The target was an ABM domain-containing protein from Actinomycetota, possibly a single domain of it, with the sequence: MSVMVILRFRGGADFGGRLQPAVDVLAAKPGFEGADVVQNLDEPDLWALVMRWKDVGSYRRALGGYESKVVVVPLLSEAVDEASAYDFPERVGENIPRAGG

The starting design was a 66-residue minibinder with the sequence: MSRRRRRARRRVREILARVVRFMRHWLRTVRNYGAGDPDEIREAIRDFREILPIVRRRLEALVEAA

Structure prediction before any mutation:
């Protein structure tokens, strides 16, 4: 079961297209499972990038390459300042670090 | 330094702060859910530290070209 990354952005009508270079870089990385660029139905200046990754590690490594640092991170950093990694609730407890770690 | 260049440098600092906030969420997720592997955490921290100088240099180059 993959992890989901949901990033929300405020941007004008052309914003969704601005995400394409970042999606293209990420789509070539191991563990990438898909991305959708979507627009809020009630607030047309509110966008979301919804991604699926094999696991947290594959998402972490995908952001670490030079091309990602130059292209992806600056663009994704335009997202609303909020935590963006999600999983199904039955899986969240499996990954929570134990005390003493 | 012109007012335009001063505004551009403030913009660079704001963008870098935004990048730091984005990377803090990412690093927290790796620490909590990256399988607890110390090597993965160490590599994530290294990548985080490398991002800021790269982004800063590119943004500063754009300011000087403006």
């Amino acid at each position: 079961m993959s992890v989901m990354v949901i990033l929300r952005f405020r941007g004008g009508a052309d914003f969704g297209g601005r995400l394409q270079p970042a999606v293209d870089v990420l789509a070539a990385k191991p563990g990438f499972e898909g991305a959708d660029v979507v627009q809020n139905l009630d607030e047309p200046d509110l966008w979301a990038l919804v991604m699926r990754w094999k696991d947290v590690g594959s998402y972490r490594r995908a952001l670490g390459g030079y091309e990602s640092k130059v292209v992806v991170v600056p663009l994704l950093s335009e997202a609303v300042d909020e935590a963006s990694a999600y999983d199904f609730p039955e899986r969240v407890g499996e990954n929570i670090p134990r005390a003493g770690g | 330094m012109s007012r335009r260049r001063r505004r551009a440098r403030r913009r660079v600092r704001e963008i870098l702060a935004r990048v730091v906030r984005f990377m803090r969420h990412w690093l927290r997720t790796v620490r909590n859910y990256g399988a607890g592997d110390p090597d993965e955490i160490r590599e994530a921290i290294r990548d985080f530290r490398e991002i800021l100088p790269i982004v800063r240099r590119r943004l500063e180059a754009l300011v000087e070209a403006a």

The site comprised a largely helical stretch of the target, from Val56 to Glu78, and nearby loops. Its hydrophobic residues, including Leu63, Val73 and Pro74, were accompanied by basic Arg60, Arg61 and Lys69 and acidic Glu78, Asp81 and Glu82. Initially, binder helix 1 laid Phe22 and Trp26 against the hydrophobic surface, while helix 2 presented carboxylates to the basic residues. All structures and binding outcomes described here were computed, and none was measured experimentally. Each variant was made from and compared with the best design up to that point, called the reference, and all mutations were in the binder.

Asn32Glu was predicted to weaken binding. In helix 1, Asn32 had rested against target Pro97, whereas glutamate only grazed Ile96. Binder His25 also lost its hydrogen bond to the target Glu82 backbone, and binder Tyr33 left target Asn95, suggesting a disturbance beyond the mutated position.

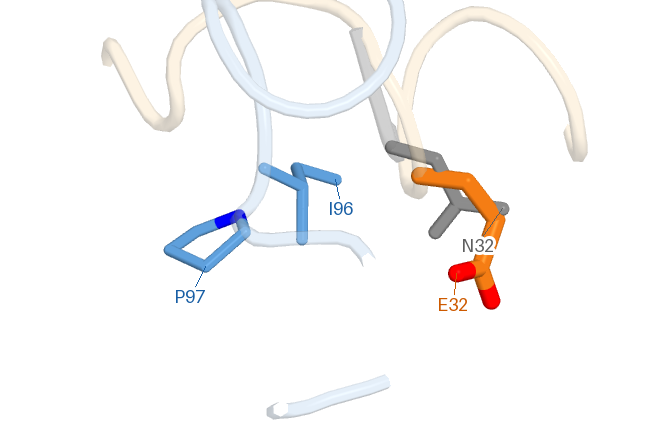
Asn32Glu is shown near target Ile96 and Pro97, with the old side chain gray, the new one orange and target residues blue. Dashes in these pictures mark polar contacts in a single prediction; some don't hold up in repeat predictions, and the text doesn't count them.

His25Arg/Arg58His was predicted to strengthen binding and became the reference. In helix 1, Arg25 replaced the histidine's hydrogen bonds with a salt bridge to target Asp81, which binder Arg21 relinquished. In helix 2, His58 retained the contact with target Val70. A long, positive side chain plausibly suited the target's acidic loop, although neither mutation was tested alone.

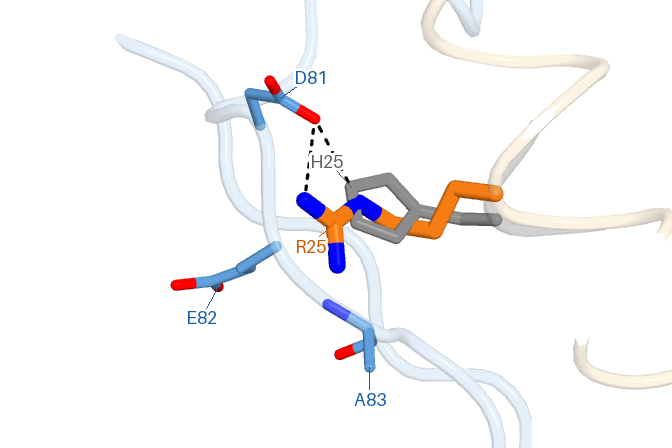
His25Arg is shown with target Asp81, Glu82 and Ala83.

Ile51Thr gave a predicted gain and was carried forward. This helix 2 position kept its contact with target Lys69 but gave up Val73, while binder Trp26 gained contact with target Leu63. A smaller, hydroxyl-bearing residue may have been a better neighbor for the lysine.

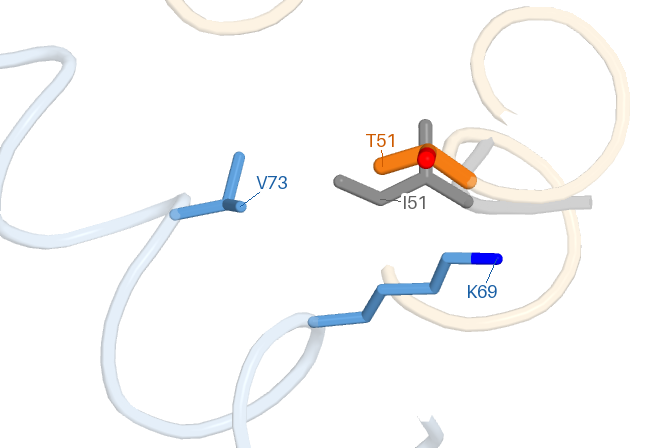
Ile51Thr is shown with target Lys69 and Val73.

Val19Ala/Glu43His was predicted to destabilize the complex. Alanine in helix 1 scarcely reached target Val73 and Ser77, against which valine had packed, and histidine in helix 2 did not sustain the salt bridge to target Arg60. Either loss could have been responsible.

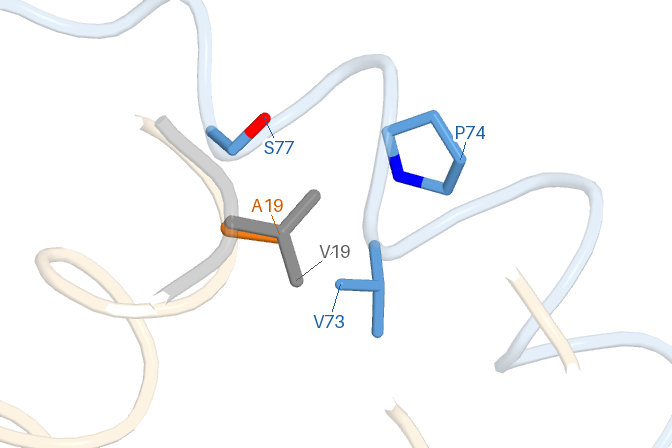
Val19Ala is shown with target Val73, Pro74 and Ser77.

Gly34Asn/Asp37Asn was predicted to be helpful, and both mutations were retained. Neither of these binder loop positions had made a persistent target contact. Afterward, Asn34 only brushed target Val56 and Asn37 remained free, so the contacts did not explain the gain.

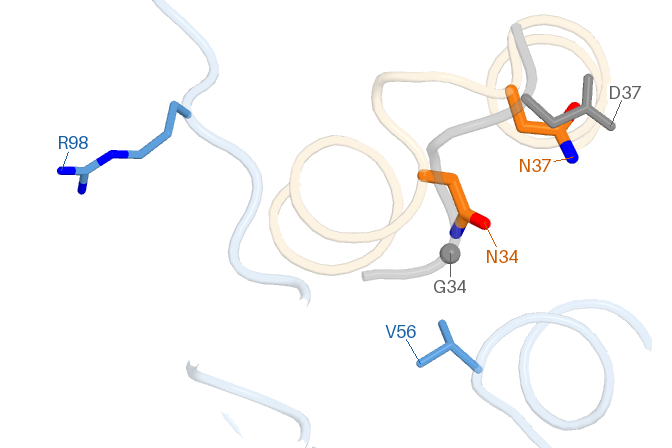
Gly34Asn and Asp37Asn are shown with target Val56 and Arg98.

Tyr33Thr/Ala44Gly was predicted to be harmless but offered no clear gain, leaving the reference unchanged. Threonine at the end of helix 1 packed against target Val56 as tyrosine had, while glycine in helix 2 lost most of alanine's contact with target Arg60. The aromatic ring appeared dispensable in this combination.

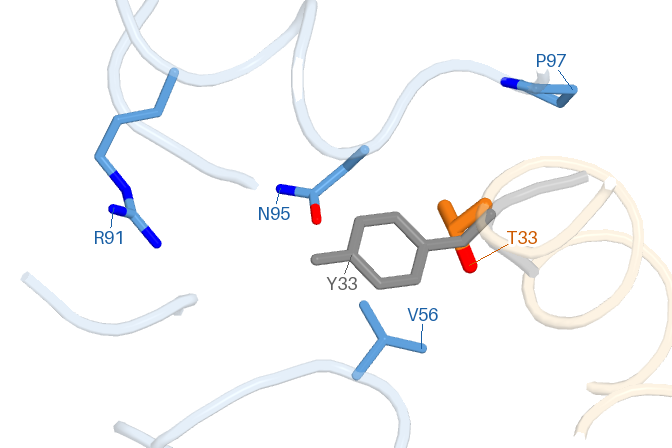
Tyr33Thr is shown with target Val56, Arg91, Asn95 and Pro97.

Glu14Arg/Asp47Gln/Ile54Thr produced a large predicted loss. In the reference, binder Glu14 had no stable partner, Asp47 lay at the margin of target Arg60, Gly64 and Lys69, and binder Ile54 packed against target Tyr66 and Lys69. The variant could not be placed reliably on the target. Poorer hydrophobic packing at position 54 was one possible cause, but the mutations were not separated.

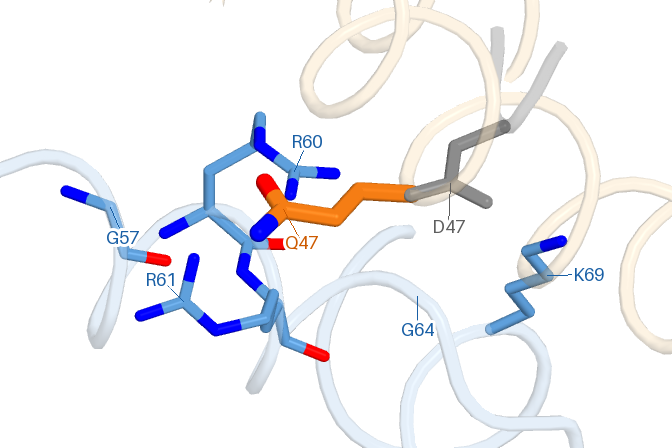
Asp47Gln is shown on the earlier design's pose, near target Arg60, Gly64 and Lys69.

Ile15Thr/Arg18Asn/Glu40Ala was predicted to stabilize the complex and became the reference. In helix 1, Thr15 settled against target Pro74, which isoleucine had only grazed. Binder Asn18 stayed on target Ser77 but lacked arginine's hydrogen bonds and its salt bridge to Glu78. In helix 2, Ala40 traded salt bridges with target Arg60 and Arg61 for contact with Gly101. Those ion pairs were apparently unnecessary, although the variant did not isolate the source of the gain.

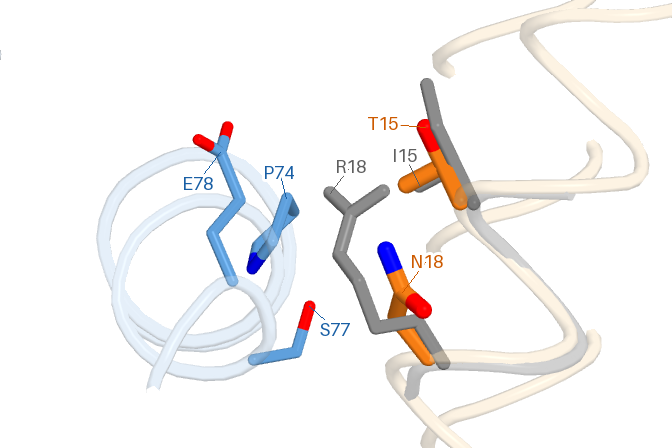
Arg18Asn and Ile15Thr are shown with target Pro74, Ser77 and Glu78.

Tyr33Lys was predicted to strengthen binding and was kept. Tyrosine had packed against target Val56, whereas lysine made only glancing contact with Val92. The contacts offered no clear reason for the improvement, though the result agreed with the earlier indication that the ring was not needed.

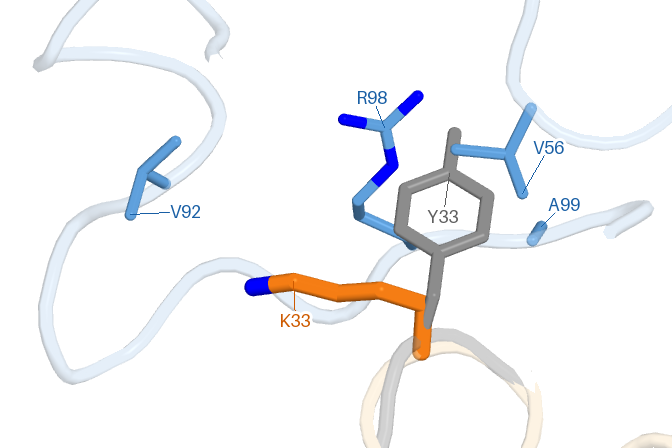
Tyr33Lys is shown with target Val56, Val92, Arg98 and Ala99.

Arg25His/Lys33Tyr, which restored two starting residues, was predicted to be very harmful. Binder His25 recovered its hydrogen bonds to target Asp81 and the Glu82 backbone at the expense of the salt bridge, and binder Tyr33 returned to target Val56. Tyrosine had already compared unfavorably with lysine, so only part of the loss could reasonably be assigned to the missing ion pair.

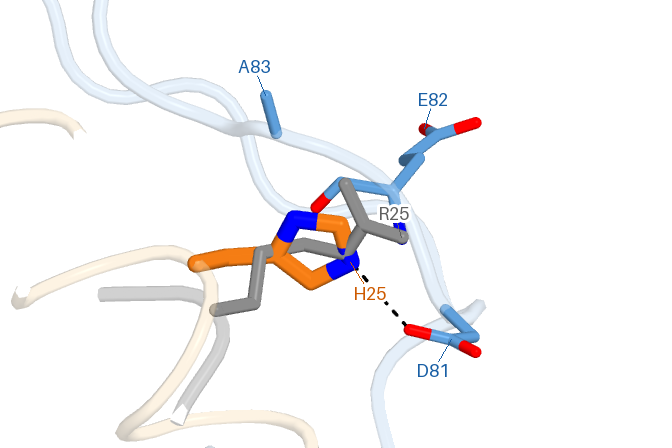
Arg25His is shown with target Asp81, Glu82 and Ala83.

Arg21Phe/Glu43Asn was predicted to weaken binding substantially. In helix 1, phenylalanine hardly reached target Asp81, against which arginine had rested, and in helix 2, asparagine could not keep the salt bridge to target Arg60. Binder Asp47 and Thr51 also lost hydrogen bonds that they had by then formed with target Lys69. Both mutations removed a charge complementary to the nearby target surface, which may have explained the result.

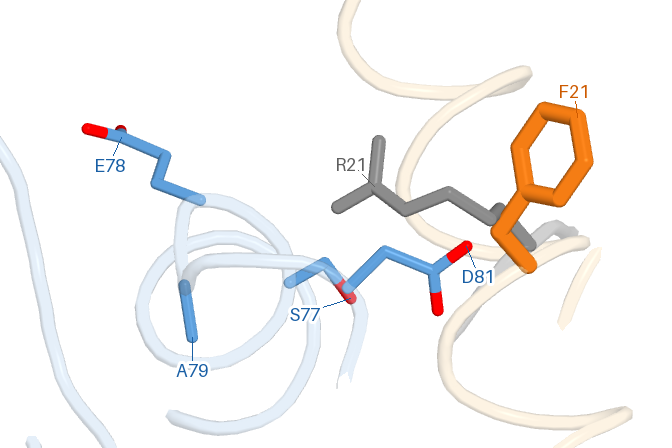
Arg21Phe is shown with target Ser77, Glu78, Ala79 and Asp81.

For Val55Asp, a large loss was predicted. Valine in helix 2 had packed against target Pro74, and no dependable arrangement of the complex emerged with aspartate. A carboxylate is costly to withdraw from water, and the nonpolar proline ring probably offered nothing in compensation.

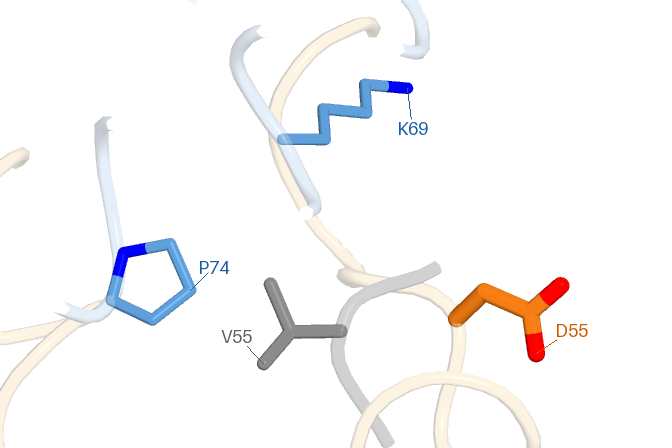
Val55Asp is shown with target Lys69 and Pro74.

Asn37Asp was predicted to be harmful. The loop asparagine had lightly touched target Gly101, whereas aspartate made no lasting contact. This single reversion supported the neutral amide over the acid, although so small a change in contacts left the reason uncertain.

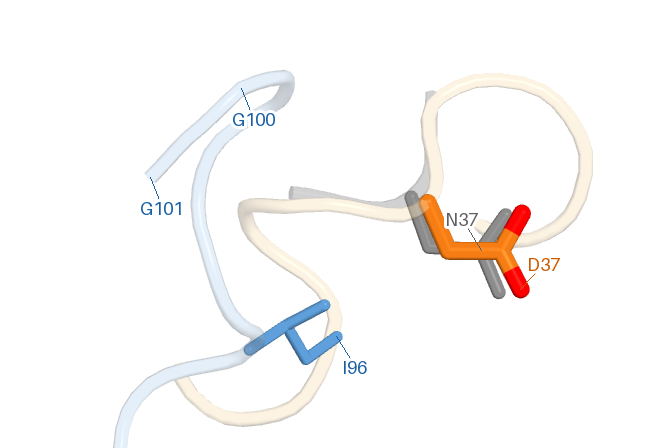
Asn37Asp is shown with target Ile96, Gly100 and Gly101.

Val19Asn/Glu50Ile was predicted to destabilize the complex markedly. Asparagine gave up valine's packing against target Val73. In helix 2, isoleucine reached target Lys69 where glutamate had made no steady contact, but binder Asp47 lost its backbone hydrogen bond with that lysine. As with alanine, weaker nonpolar packing at position 19 was a plausible cause, again confounded by a second mutation.

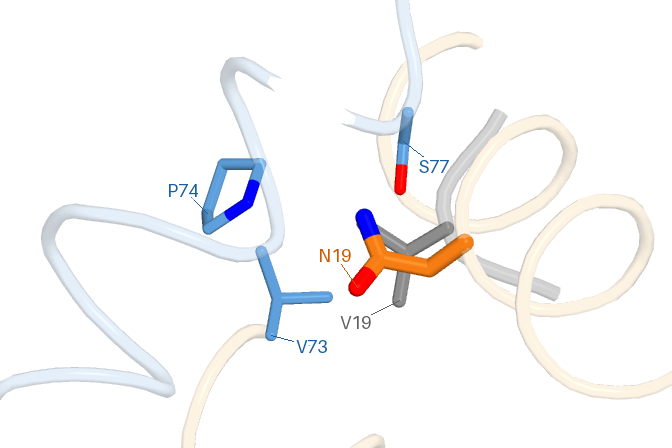
Val19Asn is shown with target Val73, Pro74 and Ser77.

Arg25Pro/Ile54Val led to a large predicted loss. Proline abandoned arginine's contacts with target Asp81, Glu82 and Ala83 and, lacking a backbone amide hydrogen, may also have distorted helix 1. The shorter valine kept its contact with target Tyr66 but no longer packed against Lys69.

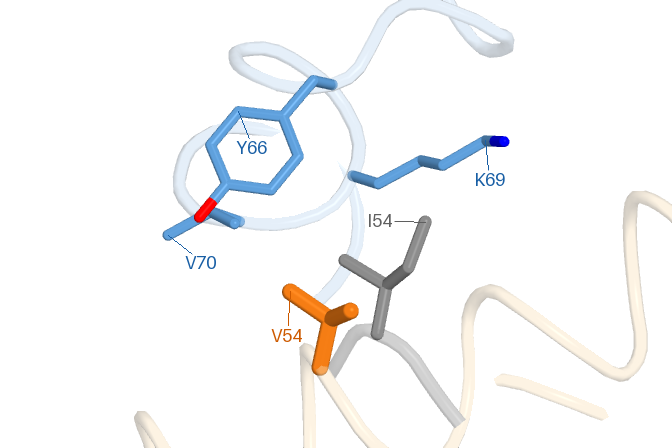
Ile54Val is shown with target Tyr66, Lys69 and Val70.

Ala40Glu/Asp47Phe was predicted to weaken binding greatly. Glutamate regained salt bridges to target Arg60 and Arg61, and phenylalanine packed against target Leu63, Gly64 and Lys69. However, aspartate's salt bridge and backbone hydrogen bond with Lys69 disappeared, as did the links from binder Glu43 to target Arg60 and from binder Thr51 to Lys69 by salt bridge and hydrogen bond, respectively. The new contacts seemingly could not replace this polar network.

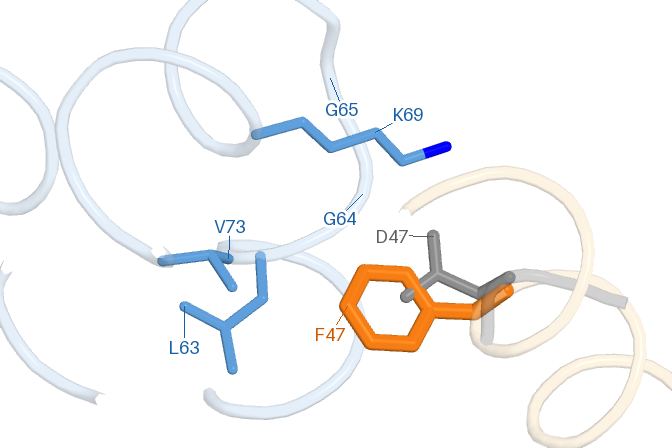
Asp47Phe is shown with target Leu63, Gly64, Lys69 and Val73.

Arg25Tyr/Asn34Ile was predicted to be strongly harmful. In the reference, binder Arg25 paired with target Asp81, and binder Asn34 hydrogen-bonded to the backbone of target Gly101. Tyrosine lacked the charge for the first interaction and isoleucine the polar side chain for the second. Either might have mattered, but the modelled placement was too uncertain to assign new contacts.

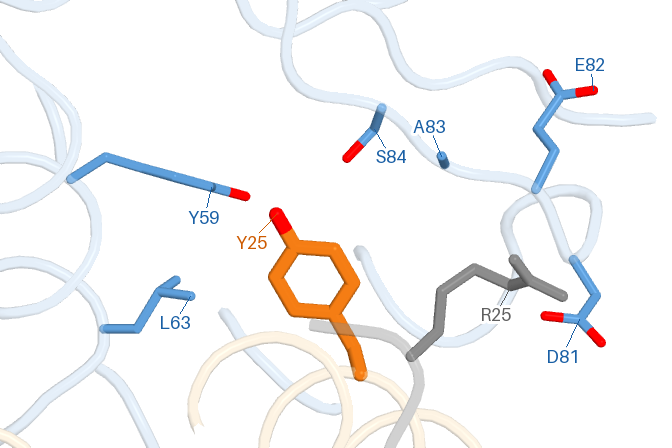
Arg25Tyr is shown on the earlier design's pose, near target Tyr59, Asp81, Glu82 and Ala83.

With Asn37Met/Glu43Thr, the predicted loss was large. Methionine found no stable partner, and threonine touched target Arg60 without glutamate's salt bridge. The binder shifted, separating its Arg21 from target Asp81 and breaking the salt bridge between its Asp47 and target Lys69. The result again hinted at a role for an acid at position 43.

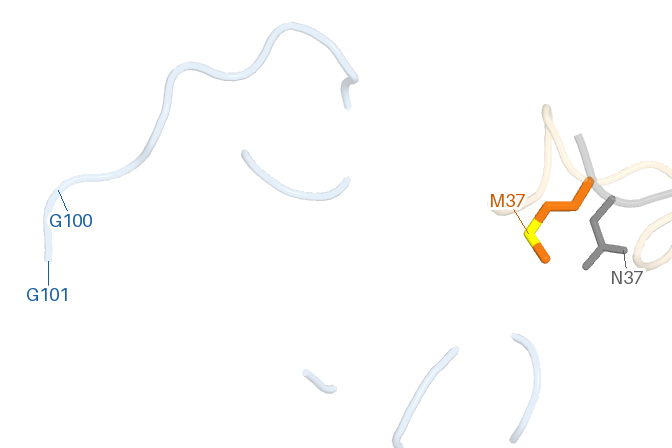
Asn37Met is shown with target Gly100 and Gly101.

Ala40Glu alone was predicted to destabilize the complex. Glutamate exchanged alanine's contact with target Gly101 for salt bridges to Arg60 and Arg61, which perhaps did not repay the cost of desolvating and ordering the charged side chains. The loss was smaller than with Ala40Glu/Asp47Phe, suggesting that phenylalanine had added a penalty of its own.

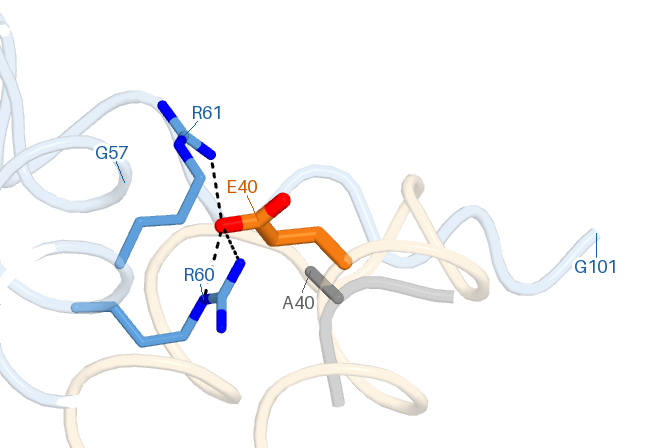
Ala40Glu is shown with target Gly57, Arg60, Arg61 and Gly101.

The best design overall was the reference established by Tyr33Lys. It carried Ile15Thr/Arg18Asn/His25Arg/Tyr33Lys/Gly34Asn/Asp37Asn/Glu40Ala/Ile51Thr/Arg58His and showed a large predicted gain over the start, with a confidently modelled interface. Its sequence was: MSRRRRRARRRVRETLANVVRFMRRWLRTVRNKNAGNPDAIREAIRDFRETLPIVRRHLEALVEAA

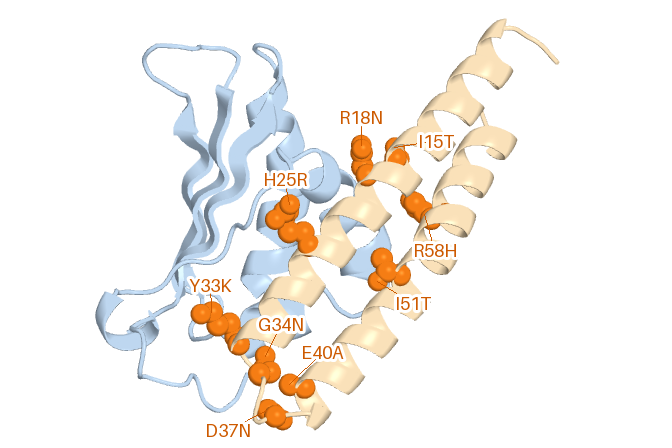
The whole final complex is shown with the target pale blue, the binder pale orange and side chains that differ from the start as orange spheres.

Taken together, the predictions favored a binder that covered the target's hydrophobic surface with nonpolar side chains. On helix 1, Val19 met target Val73, Phe22 met target Leu76 and Ser77, and Trp26 lay against target Val56, Tyr59, Arg60 and Leu63, although neither aromatic residue of the binder was varied. On helix 2, Ile54 met target Tyr66 and Lys69, and binder Val55 met target Pro74.

Around that core, the predictions favored specific polar pairs: binder Arg25 with target Asp81, binder Glu43 with target Arg60, binder Asp47 and Thr51 with target Lys69, and binder Asn34 with the target Gly101 backbone. Most of this evidence came from combined mutations. Single mutations directly supported threonine over isoleucine at binder position 51, lysine over tyrosine at 33, asparagine over aspartate at 37 and alanine over glutamate at 40. The predictions argued most clearly against an acid at position 55 and, less directly, against removing the charges at 25, 43 and 47 or reducing the nonpolar packing at 19 and 54. Additional salt bridges did not by themselves ensure a predicted gain.